Sequence determinants of a nanobody interface with the toxin RelE

The starting design was a nanobody modelled against an N-terminal strand and a neighbouring helix of the addiction module toxin RelE from Bacteroidota. All structures and binding effects described here were computed, not measured.

Target sequence: MKYTIKPLSQFMKAAKRLKKRYASFVEDYERLLDSLEANPALGTSLGNNMRKIRMGVVSKGKGKRGGLRVVTYTIIVAIEETHIYLVYIYDKSDQNNVTEAELKEILKRNNLL

Starting nanobody: EVQLLESGGGEVQPGGSLRLSCAASGFTFSDYTMSWYRQAPGKQREWVSTITTSGRTYYAESVKGRFTISRDNAKNTLYLQMSSLRAEDTAVYYCAKRERILNGFSIEIKVYWGQGTLVTVKP

This is the structural model for those sequences.
Amino acid sequence: MKYTIKPLSQFMKAAKRLKKRYASFVEDYERLLDSLEANPALGTSLGNNMRKIRMGVVSKGKGKRGGLRVVTYTIIVAIEETHIYLVYIYDKSDQNNVTEAELKEILKRNNLL
Amino acid sequence: EVQLLESGGGEVQPGGSLRLSCAASGFTFSDYTMSWYRQAPGKQREWVSTITTSGRTYYAESVKGRFTISRDNAKNTLYLQMSSLRAEDTAVYYCAKRERILNGFSIEIKVYWGQGTLVTVKP
Repeated sequence: MKYTIKPLSQFMKAAKRLKKRYASFVEDYERLLDSLEANPALGTSLGNNMRKIRMGVVSKGKGKRGGLRVVTYTIIVAIEETHIYLVYIYDKSDQNNVTEAELKEILKRNNLL
Repeated sequence: EVQLLESGGGEVQPGGSLRLSCAASGFTFSDYTMSWYRQAPGKQREWVSTITTSGRTYYAESVKGRFTISRDNAKNTLYLQMSSLRAEDTAVYYCAKRERILNGFSIEIKVYWGQGTLVTVKP
């Protein structure tokens, strides 16, 4: 069995901005990757093979409530091969949620729909 | 060369307990995240639990509070302590070694499987 975790272009763009904002971002991202590798069903289902994951940010202060959100998209590409795409990341301070239409647009731009 | 040998399966009454073991060889056990999966008849293989190299543990919602994963790096052995067993826990349980490989911008995770050990919870 093989899992591939691949960040999409819109995710990378947003992550670059968040890295500038939060000194701990790289370490927090590494912890997210470790958690996702440990539990590929991490987060809350949004339907359409998408999930939303809370990501704590150490440099945002203790009590990490209202941290970052990461949206994933999971597809089975072969009998023993699954891809997990990192679709989008956002700060709860900047926006409360992300719409299904916005997420589908990102997937279309990356030829996944 | 990678070998994973599960043991400890068997028949048990509802509410009972079992301890599964997985003897690992052919790799440096302490360097790898280890997991348990299970497959019930007619169903897809599903993730049960994971323990990282630092000892952090994760559980599927269906087993949280009832199952405990642990590892003994000195003995190259992975464990799953199962309690409060139910009929829906009947499955073949697989030990799994998880290997992270960087491939450009992608992270590839290869999984090596044992042969499995059968757990049957009688009605």

Residues are numbered sequentially along each chain, not by an antibody scheme. The nanobody's CDR3 loop lay alongside the strand, with Ile107, Ile109 and Val111 making backbone hydrogen bonds to target Ile5, Tyr3 and Met1, respectively. Nanobody Glu108 paired with target Lys2, and framework Trp113 rested on target Met1. At the helix, nanobody Arg100 formed salt bridges with target Asp34 and Glu37, and nanobody Arg98 also met that glutamate. Nanobody Trp47, Thr50 and Tyr58 gathered around target Ala38.

Each mutant was made by editing the best nanobody so far, termed the incumbent, and was compared with it.

(1) The first mutant combined Tyr58 to Phe in CDR2 with Ser106 to Asn in CDR3. The tyrosine had rested on target Ser35 and Ala38, while the serine only grazed target Thr4, Ile5 and Lys6. Predicted binding was reduced, and the starting design was retained. No reliable complex emerged, and the effects of the two edits could not be separated.

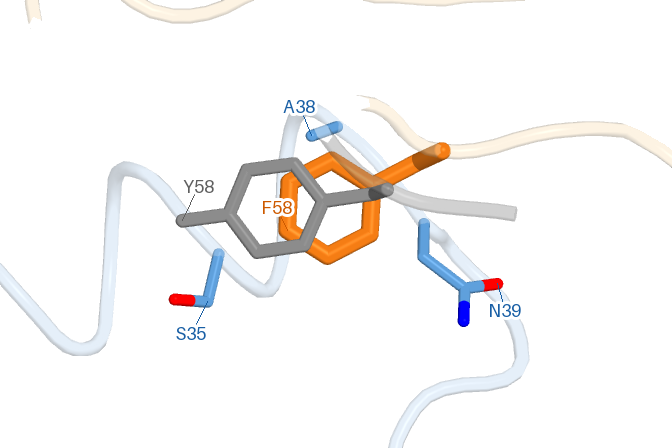
Tyr58 to Phe, with the old side chain in gray, the new one in orange, and target Ser35, Ala38 and Asn39 in blue. Only one of the repeated predictions is pictured each time, with dashes for its possible hydrogen bonds; only those that persist from model to model count as bonds in the text.

(2) Ile107 to Val shortened a residue that paired with the backbone of target Ile5 and leaned on target Leu33. The calculation disfavored the edit, which was discarded. The mutant's position was uncertain, but losing a methyl group may have removed hydrophobic contact that mattered in this background.

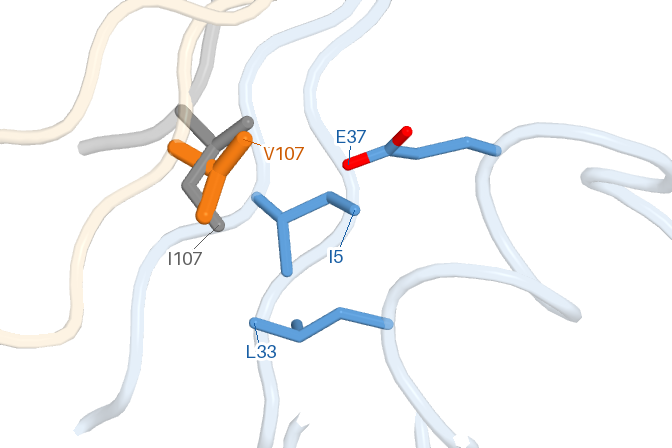
Ile107 to Val beside target Ile5, Leu33 and Glu37.

(3) Tyr58 to Trp enlarged the aromatic side chain lying over target Ser35 and Ala38. This was predicted to diminish binding and was not kept. With no dependable pose to inspect, a poor fit of the bulkier indole against the end of the helix remained only a possible explanation.

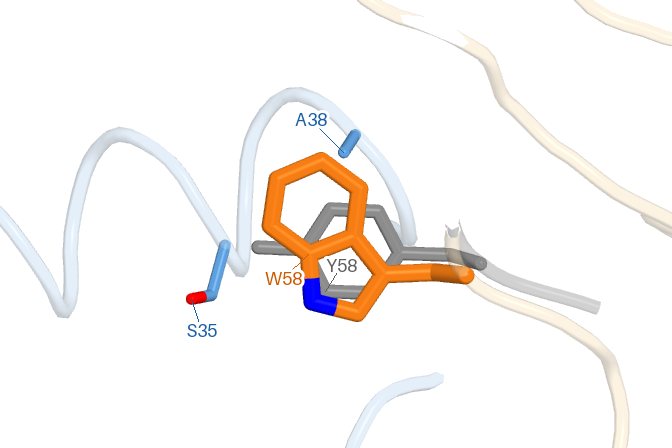
Tyr58 to Trp beside target Ser35 and Ala38.

(4) Arg98 to Leu replaced a CDR3 residue that lay against target Glu37 and hydrogen-bonded to its backbone. Predicted binding was greatly improved, and the mutant became the incumbent. Leucine kept the packing without the hydrogen bond, and nanobody Ser106 gained contact with target Lys6. A compact nonpolar side chain may have seated the base of the loop better than the long, flexible arginine, even beside an acidic residue.

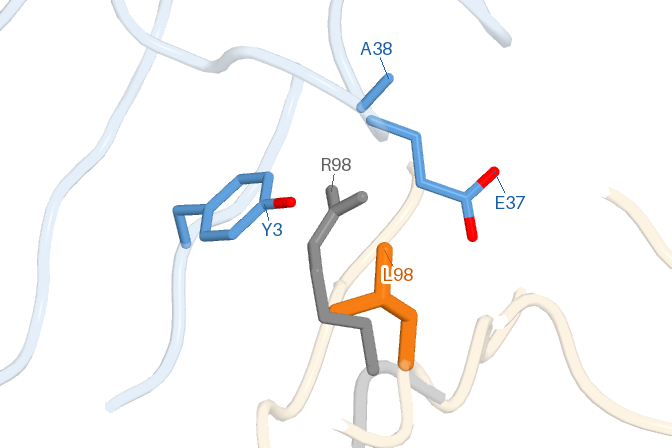
Arg98 to Leu with target Tyr3, Glu37 and Ala38.

(5) Thr33 to Ser removed a methyl group from a CDR1 residue at the fringe of target Glu37. Predicted binding was essentially unchanged, so the incumbent stood. Serine made the same marginal contact, suggesting that the methyl group contributed little.

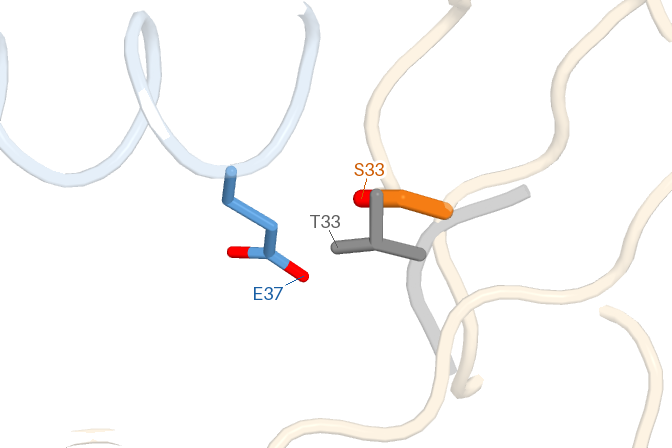
Thr33 to Ser near target Glu37.

(6) Ile109 to Asp altered the middle of the paired CDR3 segment, where isoleucine bonded to the backbone of target Tyr3 and packed against target Tyr3 and Glu37. The predicted effect was strongly negative, and the edit was dropped. The mutant could not be placed reliably. Aspartate probably both removed hydrophobic packing and brought a negative charge close to the target's glutamate.

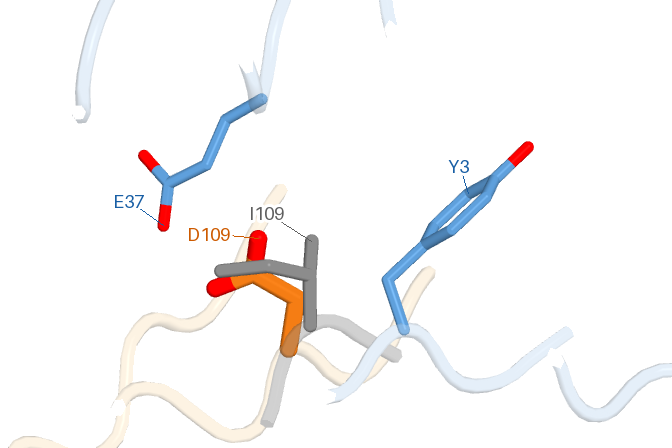
Ile109 to Asp beside target Tyr3 and Glu37.

(7) Thr50 to Glu lengthened a CDR2 side chain that sat against target Ala38. The calculation strongly disfavored it, leaving the incumbent in place. No convincing complex was obtained. A longer, charged residue may have been hard to accommodate here, particularly near acidic target Asp34 and Glu37.

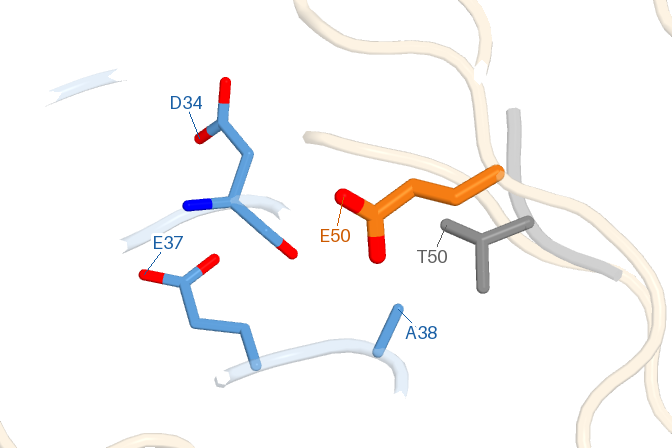
Thr50 to Glu with target Asp34, Glu37 and Ala38.

(8) This mutant combined Ser106 to Pro, Glu108 to Leu, Ile109 to Pro and Val111 to Ile. The original residues had lined the target strand, touching its Lys6, Lys2, Tyr3 and Met1 in that order. Predicted binding was sharply reduced, and the set was rejected. No trustworthy pose resulted. Proline lacks the amide hydrogen used in strand pairing and leucine cannot form a salt bridge, so several edits could have contributed.

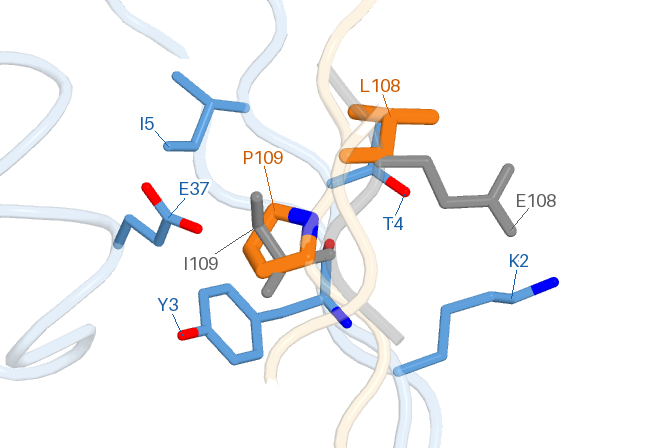
Glu108 to Leu and Ile109 to Pro, laid onto the incumbent's pose near target Lys2, Tyr3 and Glu37.

(9) Ile109 to Val trimmed the side chain resting on target Tyr3 and Glu37. The edit was predicted to diminish binding and was set aside. Valine preserved both contacts and the backbone bond, while nanobody Arg56 and Arg100 gained packing on target Arg31 and Glu37, respectively. These contacts did not explain the decline, although valine may have filled the site less completely.

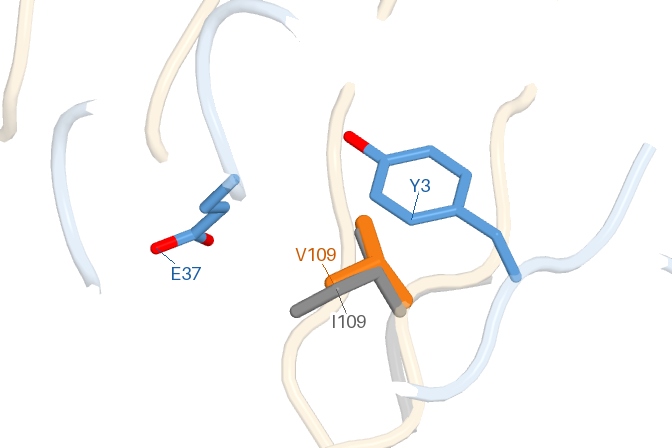
Ile109 to Val against target Tyr3 and Glu37.

(10) Arg100 to Tyr exchanged the CDR3 residue that formed salt bridges with target Asp34 and Glu37. Predicted binding was much reduced, and arginine was retained. The binding geometry became uncertain, plausibly because a neutral ring could not complement the acidic face of the helix.

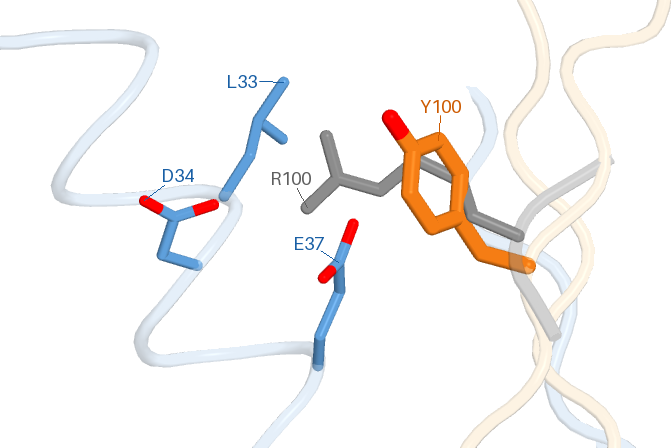
Arg100 to Tyr near target Leu33, Asp34 and Glu37.

(11) Thr50 to Glu, Leu98 to Phe, Phe105 to Ile and Ser106 to Ile were introduced together. Threonine had touched target Ala38, leucine target Glu37, phenylalanine target Pro7 and Met12, and serine target Lys6. The combination was strongly disfavored by the calculation and discarded. It gave no reliable structure. Glu50, already unfavorable alone, could have sufficed, so little was learned about the other edits.

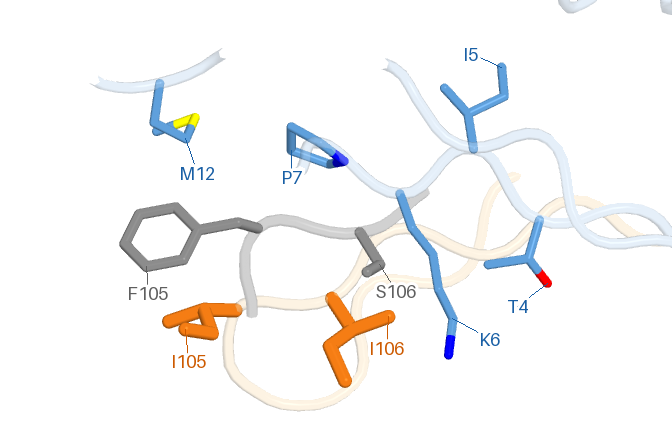
Phe105 to Ile and Ser106 to Ile, laid onto the incumbent's pose near target Lys6, Pro7 and Met12.

(12) The next mutant carried Tyr58 to Phe, Ser106 to Thr, Ile107 to Val and Val111 to Ile. The first three positions had packed against target Ala38, Lys6 and Leu33, respectively, and the fourth against target Met1 and Tyr3. Predicted binding was about unchanged, and the incumbent remained. Phe58 extended to target Asp34 and Ser35, and nanobody Arg100 gained a salt bridge with target Glu30, but Val107 lost target Leu33. Strand pairing persisted, and the gains and losses may have cancelled.

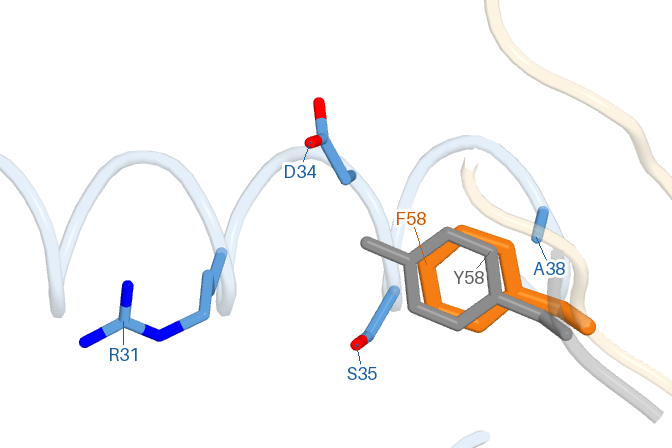
Tyr58 to Phe with target Arg31, Asp34, Ser35 and Ala38.

(13) Phe105 to Leu was paired with Ile109 to Met. The phenylalanine had covered target Pro7 and Met12, and the isoleucine target Tyr3 and Glu37. The predicted effect was strongly negative, and neither edit was kept. Leu105 only brushed the target, whereas Met109 retained the isoleucine's contacts. Nanobody Leu98 and Ser106 lost their packing on target Glu37 and Lys6. Flexible methionine may have braced the loop less well than branched isoleucine, though its effect was not isolated.

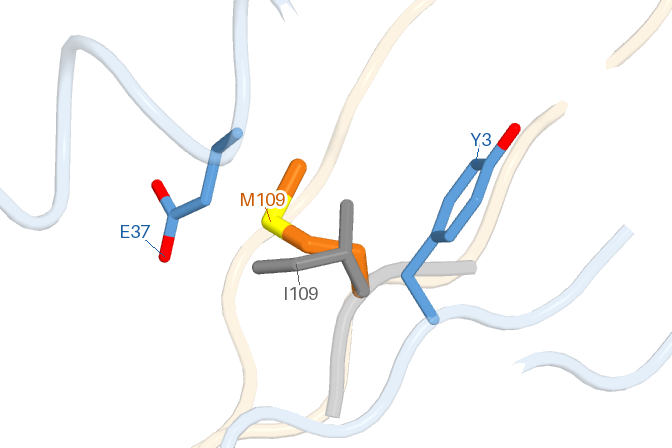
Ile109 to Met beside target Tyr3 and Glu37.

(14) Arg100 to His, Ser106 to Asp, Ile107 to Leu and Glu108 to Asp were combined in CDR3. Arginine had paired with target Asp34 and Glu37, and glutamate with target Lys2, while serine and isoleucine had touched target Lys6 and Leu33. The set was predicted to diminish binding greatly and was rejected. No pose could be assigned with confidence. Replacing arginine with the shorter, mostly neutral histidine was one plausible cause among several.

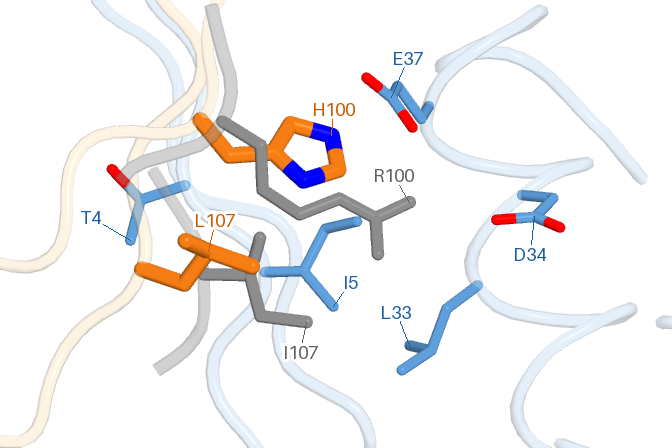
Ile107 to Leu and Arg100 to His, laid onto the incumbent's pose near target Ile5, Leu33, Asp34 and Glu37.

(15) Phe105 to Thr put a small polar residue in place of the ring on target Pro7 and Met12. The edit was predicted to boost binding and joined Leu98 in the incumbent. Threonine scarcely reached target Ile5 and Pro7, but contacts shifted elsewhere. Nanobody Tyr37 replaced Trp47 in bonding to the backbone of target Ala38, nanobody Thr52 met target Asp34, and nanobody Tyr58 traded packing on target Ala38 for a hydrogen bond to that aspartate. Nanobody Leu98 lost contact with target Glu37. The benefit may have come from this resettling, since the local contacts did not explain it.

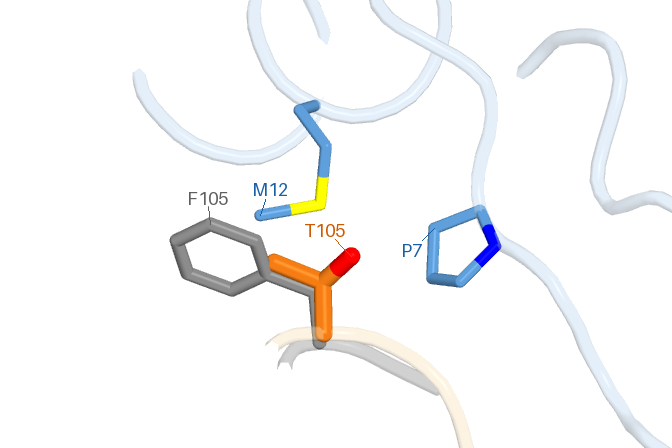
Phe105 to Thr near target Pro7 and Met12.

(16) This mutant contained Thr50 to Asp, Arg56 to Trp, Arg100 to Lys and Glu108 to Trp. Thr50 had touched target Ala38 and Arg56 the like-charged target Arg31, while Arg100 and Glu108 had formed salt bridges with target Glu37 and Lys2. The calculation strongly disfavored the set, and the incumbent stood. The complex was poorly defined. An acid at position 50 and the loss of a charge pair may have contributed, but no single edit could be blamed.

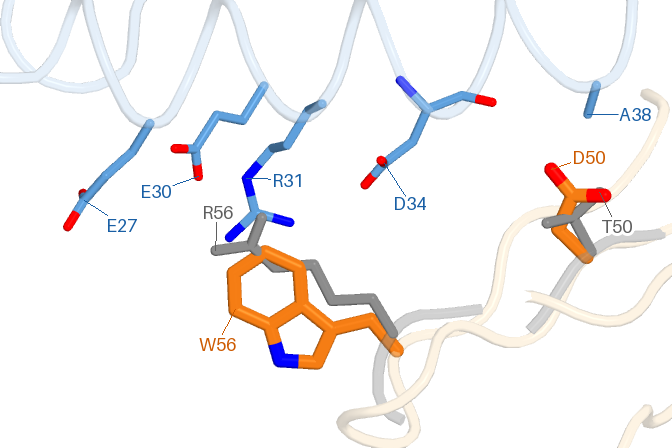
Arg56 to Trp and Thr50 to Asp, laid onto the incumbent's pose near target Arg31, Asp34 and Ala38.

(17) Ile107 to Val was combined with Val111 to Phe. Both positions paired with the target strand, the former also touching target Leu33 and the latter target Met1 and Tyr3. Predicted binding was improved, and both edits were carried forward. The backbone bonds survived, Val107 lost target Leu33, and Phe111 kept the valine's partners. Nanobody Thr33 met target Glu37, nanobody Trp47 took back the bond to target Ala38, and nanobody Tyr58 exchanged its hydrogen bond for packing on target Ser35. Since Val107 alone had been disfavored earlier, either Phe111 or the altered background probably made the difference.

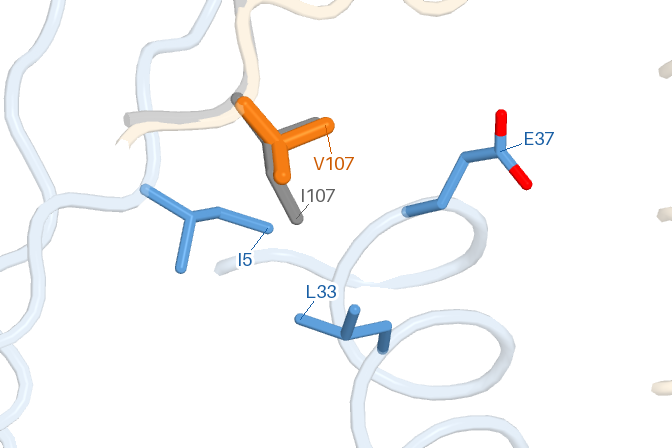
Ile107 to Val with target Ile5, Leu33 and Glu37.

(18) Thr33 to Ser, Tyr58 to Phe and Glu108 to Thr accompanied the reversion Phe111 to Val. Threonine had touched target Glu37, and tyrosine target Asp34, Ser35 and Ala38. Glutamate had formed a salt bridge with target Lys2, and phenylalanine had covered target Met1 and Tyr3. The calculation favored this mutant, which became the incumbent. Ser33 now hydrogen-bonded to target Glu37, and Thr108 packed against target Lys2 and Thr4, hydrogen-bonding to the latter. Phe58 kept the tyrosine's contacts, while Val111 held only target Met1. The new hydrogen bonds may have outweighed the lost salt bridge, although no edit could be credited individually.

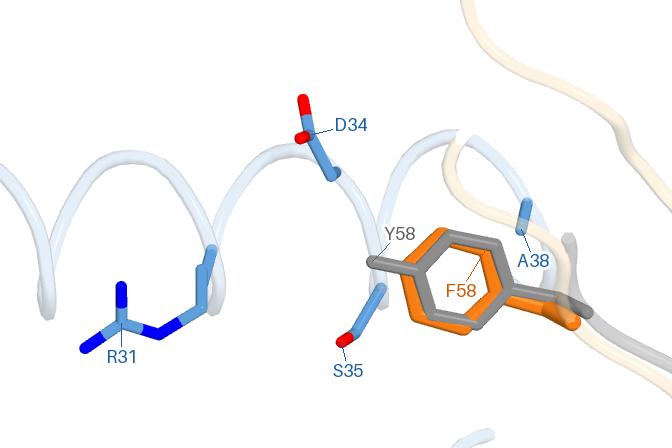
Tyr58 to Phe against target Arg31, Asp34, Ser35 and Ala38.

(19) Arg100 to Thr shortened a side chain that by then formed salt bridges with target Glu30, Asp34 and Glu37. Predicted binding was greatly reduced, and the edit was rejected. Threonine only skimmed target Glu37, and nanobody Ser33, Thr52 and Ser106 lost contacts, despite gains at nanobody Thr50 and Ile109. As with tyrosine, the likely cause was the loss of a positive charge able to reach the acidic patch.

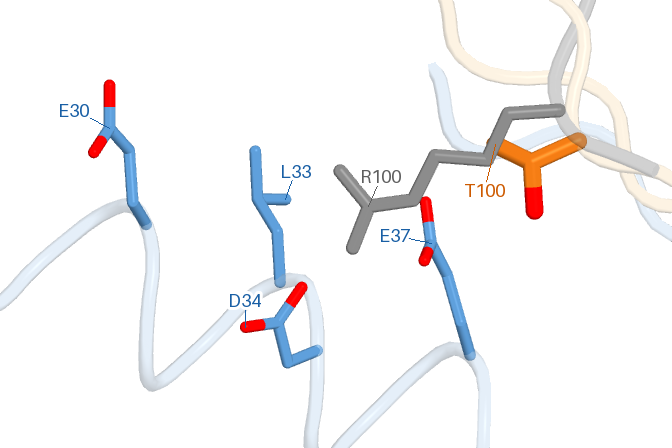
Arg100 to Thr near target Glu30, Asp34 and Glu37.

The best design overall was mutant 18, whose modelled interface was confident and whose predicted binding was greatly improved over the start. It carried Thr33 to Ser, Tyr58 to Phe, Arg98 to Leu, Phe105 to Thr, Ile107 to Val and Glu108 to Thr.

Final nanobody: EVQLLESGGGEVQPGGSLRLSCAASGFTFSDYSMSWYRQAPGKQREWVSTITTSGRTFYAESVKGRFTISRDNAKNTLYLQMSSLRAEDTAVYYCAKLERILNGTSVTIKVYWGQGTLVTVKP

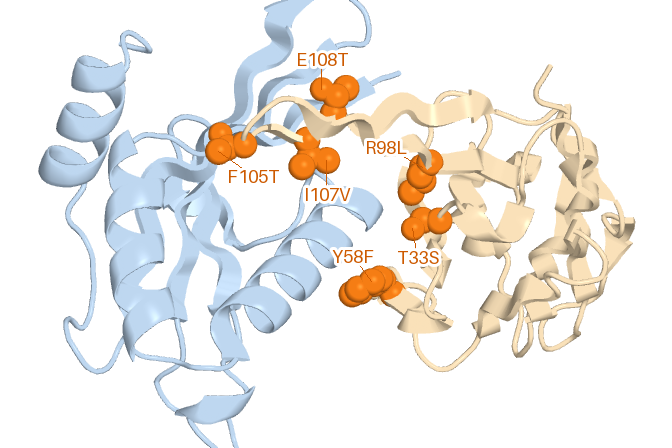
The final complex, with the target in pale blue, the nanobody in pale orange and side chains that differ from the start as orange spheres.

Taken together, the predictions favored a binder that paired with the target's N-terminal strand while complementing its acidic helix. Nanobody positions 107, 109 and 111 supplied the backbone pairing and suited hydrophobic side chains, with isoleucine preferred at 109 even over valine. On the helix, the calculations favored arginine at nanobody position 100, facing target Glu30, Asp34 and Glu37, and leucine over arginine at position 98. Nanobody Trp47, a small neutral residue at 50 and phenylalanine or tyrosine at 58 enclosed target Ala38. Threonine was preferred to phenylalanine at 105, while the small hydrogen-bonding residues at 33 and 108 were favored only within a combination. The predictions argued against acids at 50 or 109, tryptophan at 58, replacing Arg100 and, less certainly, proline within the paired segment.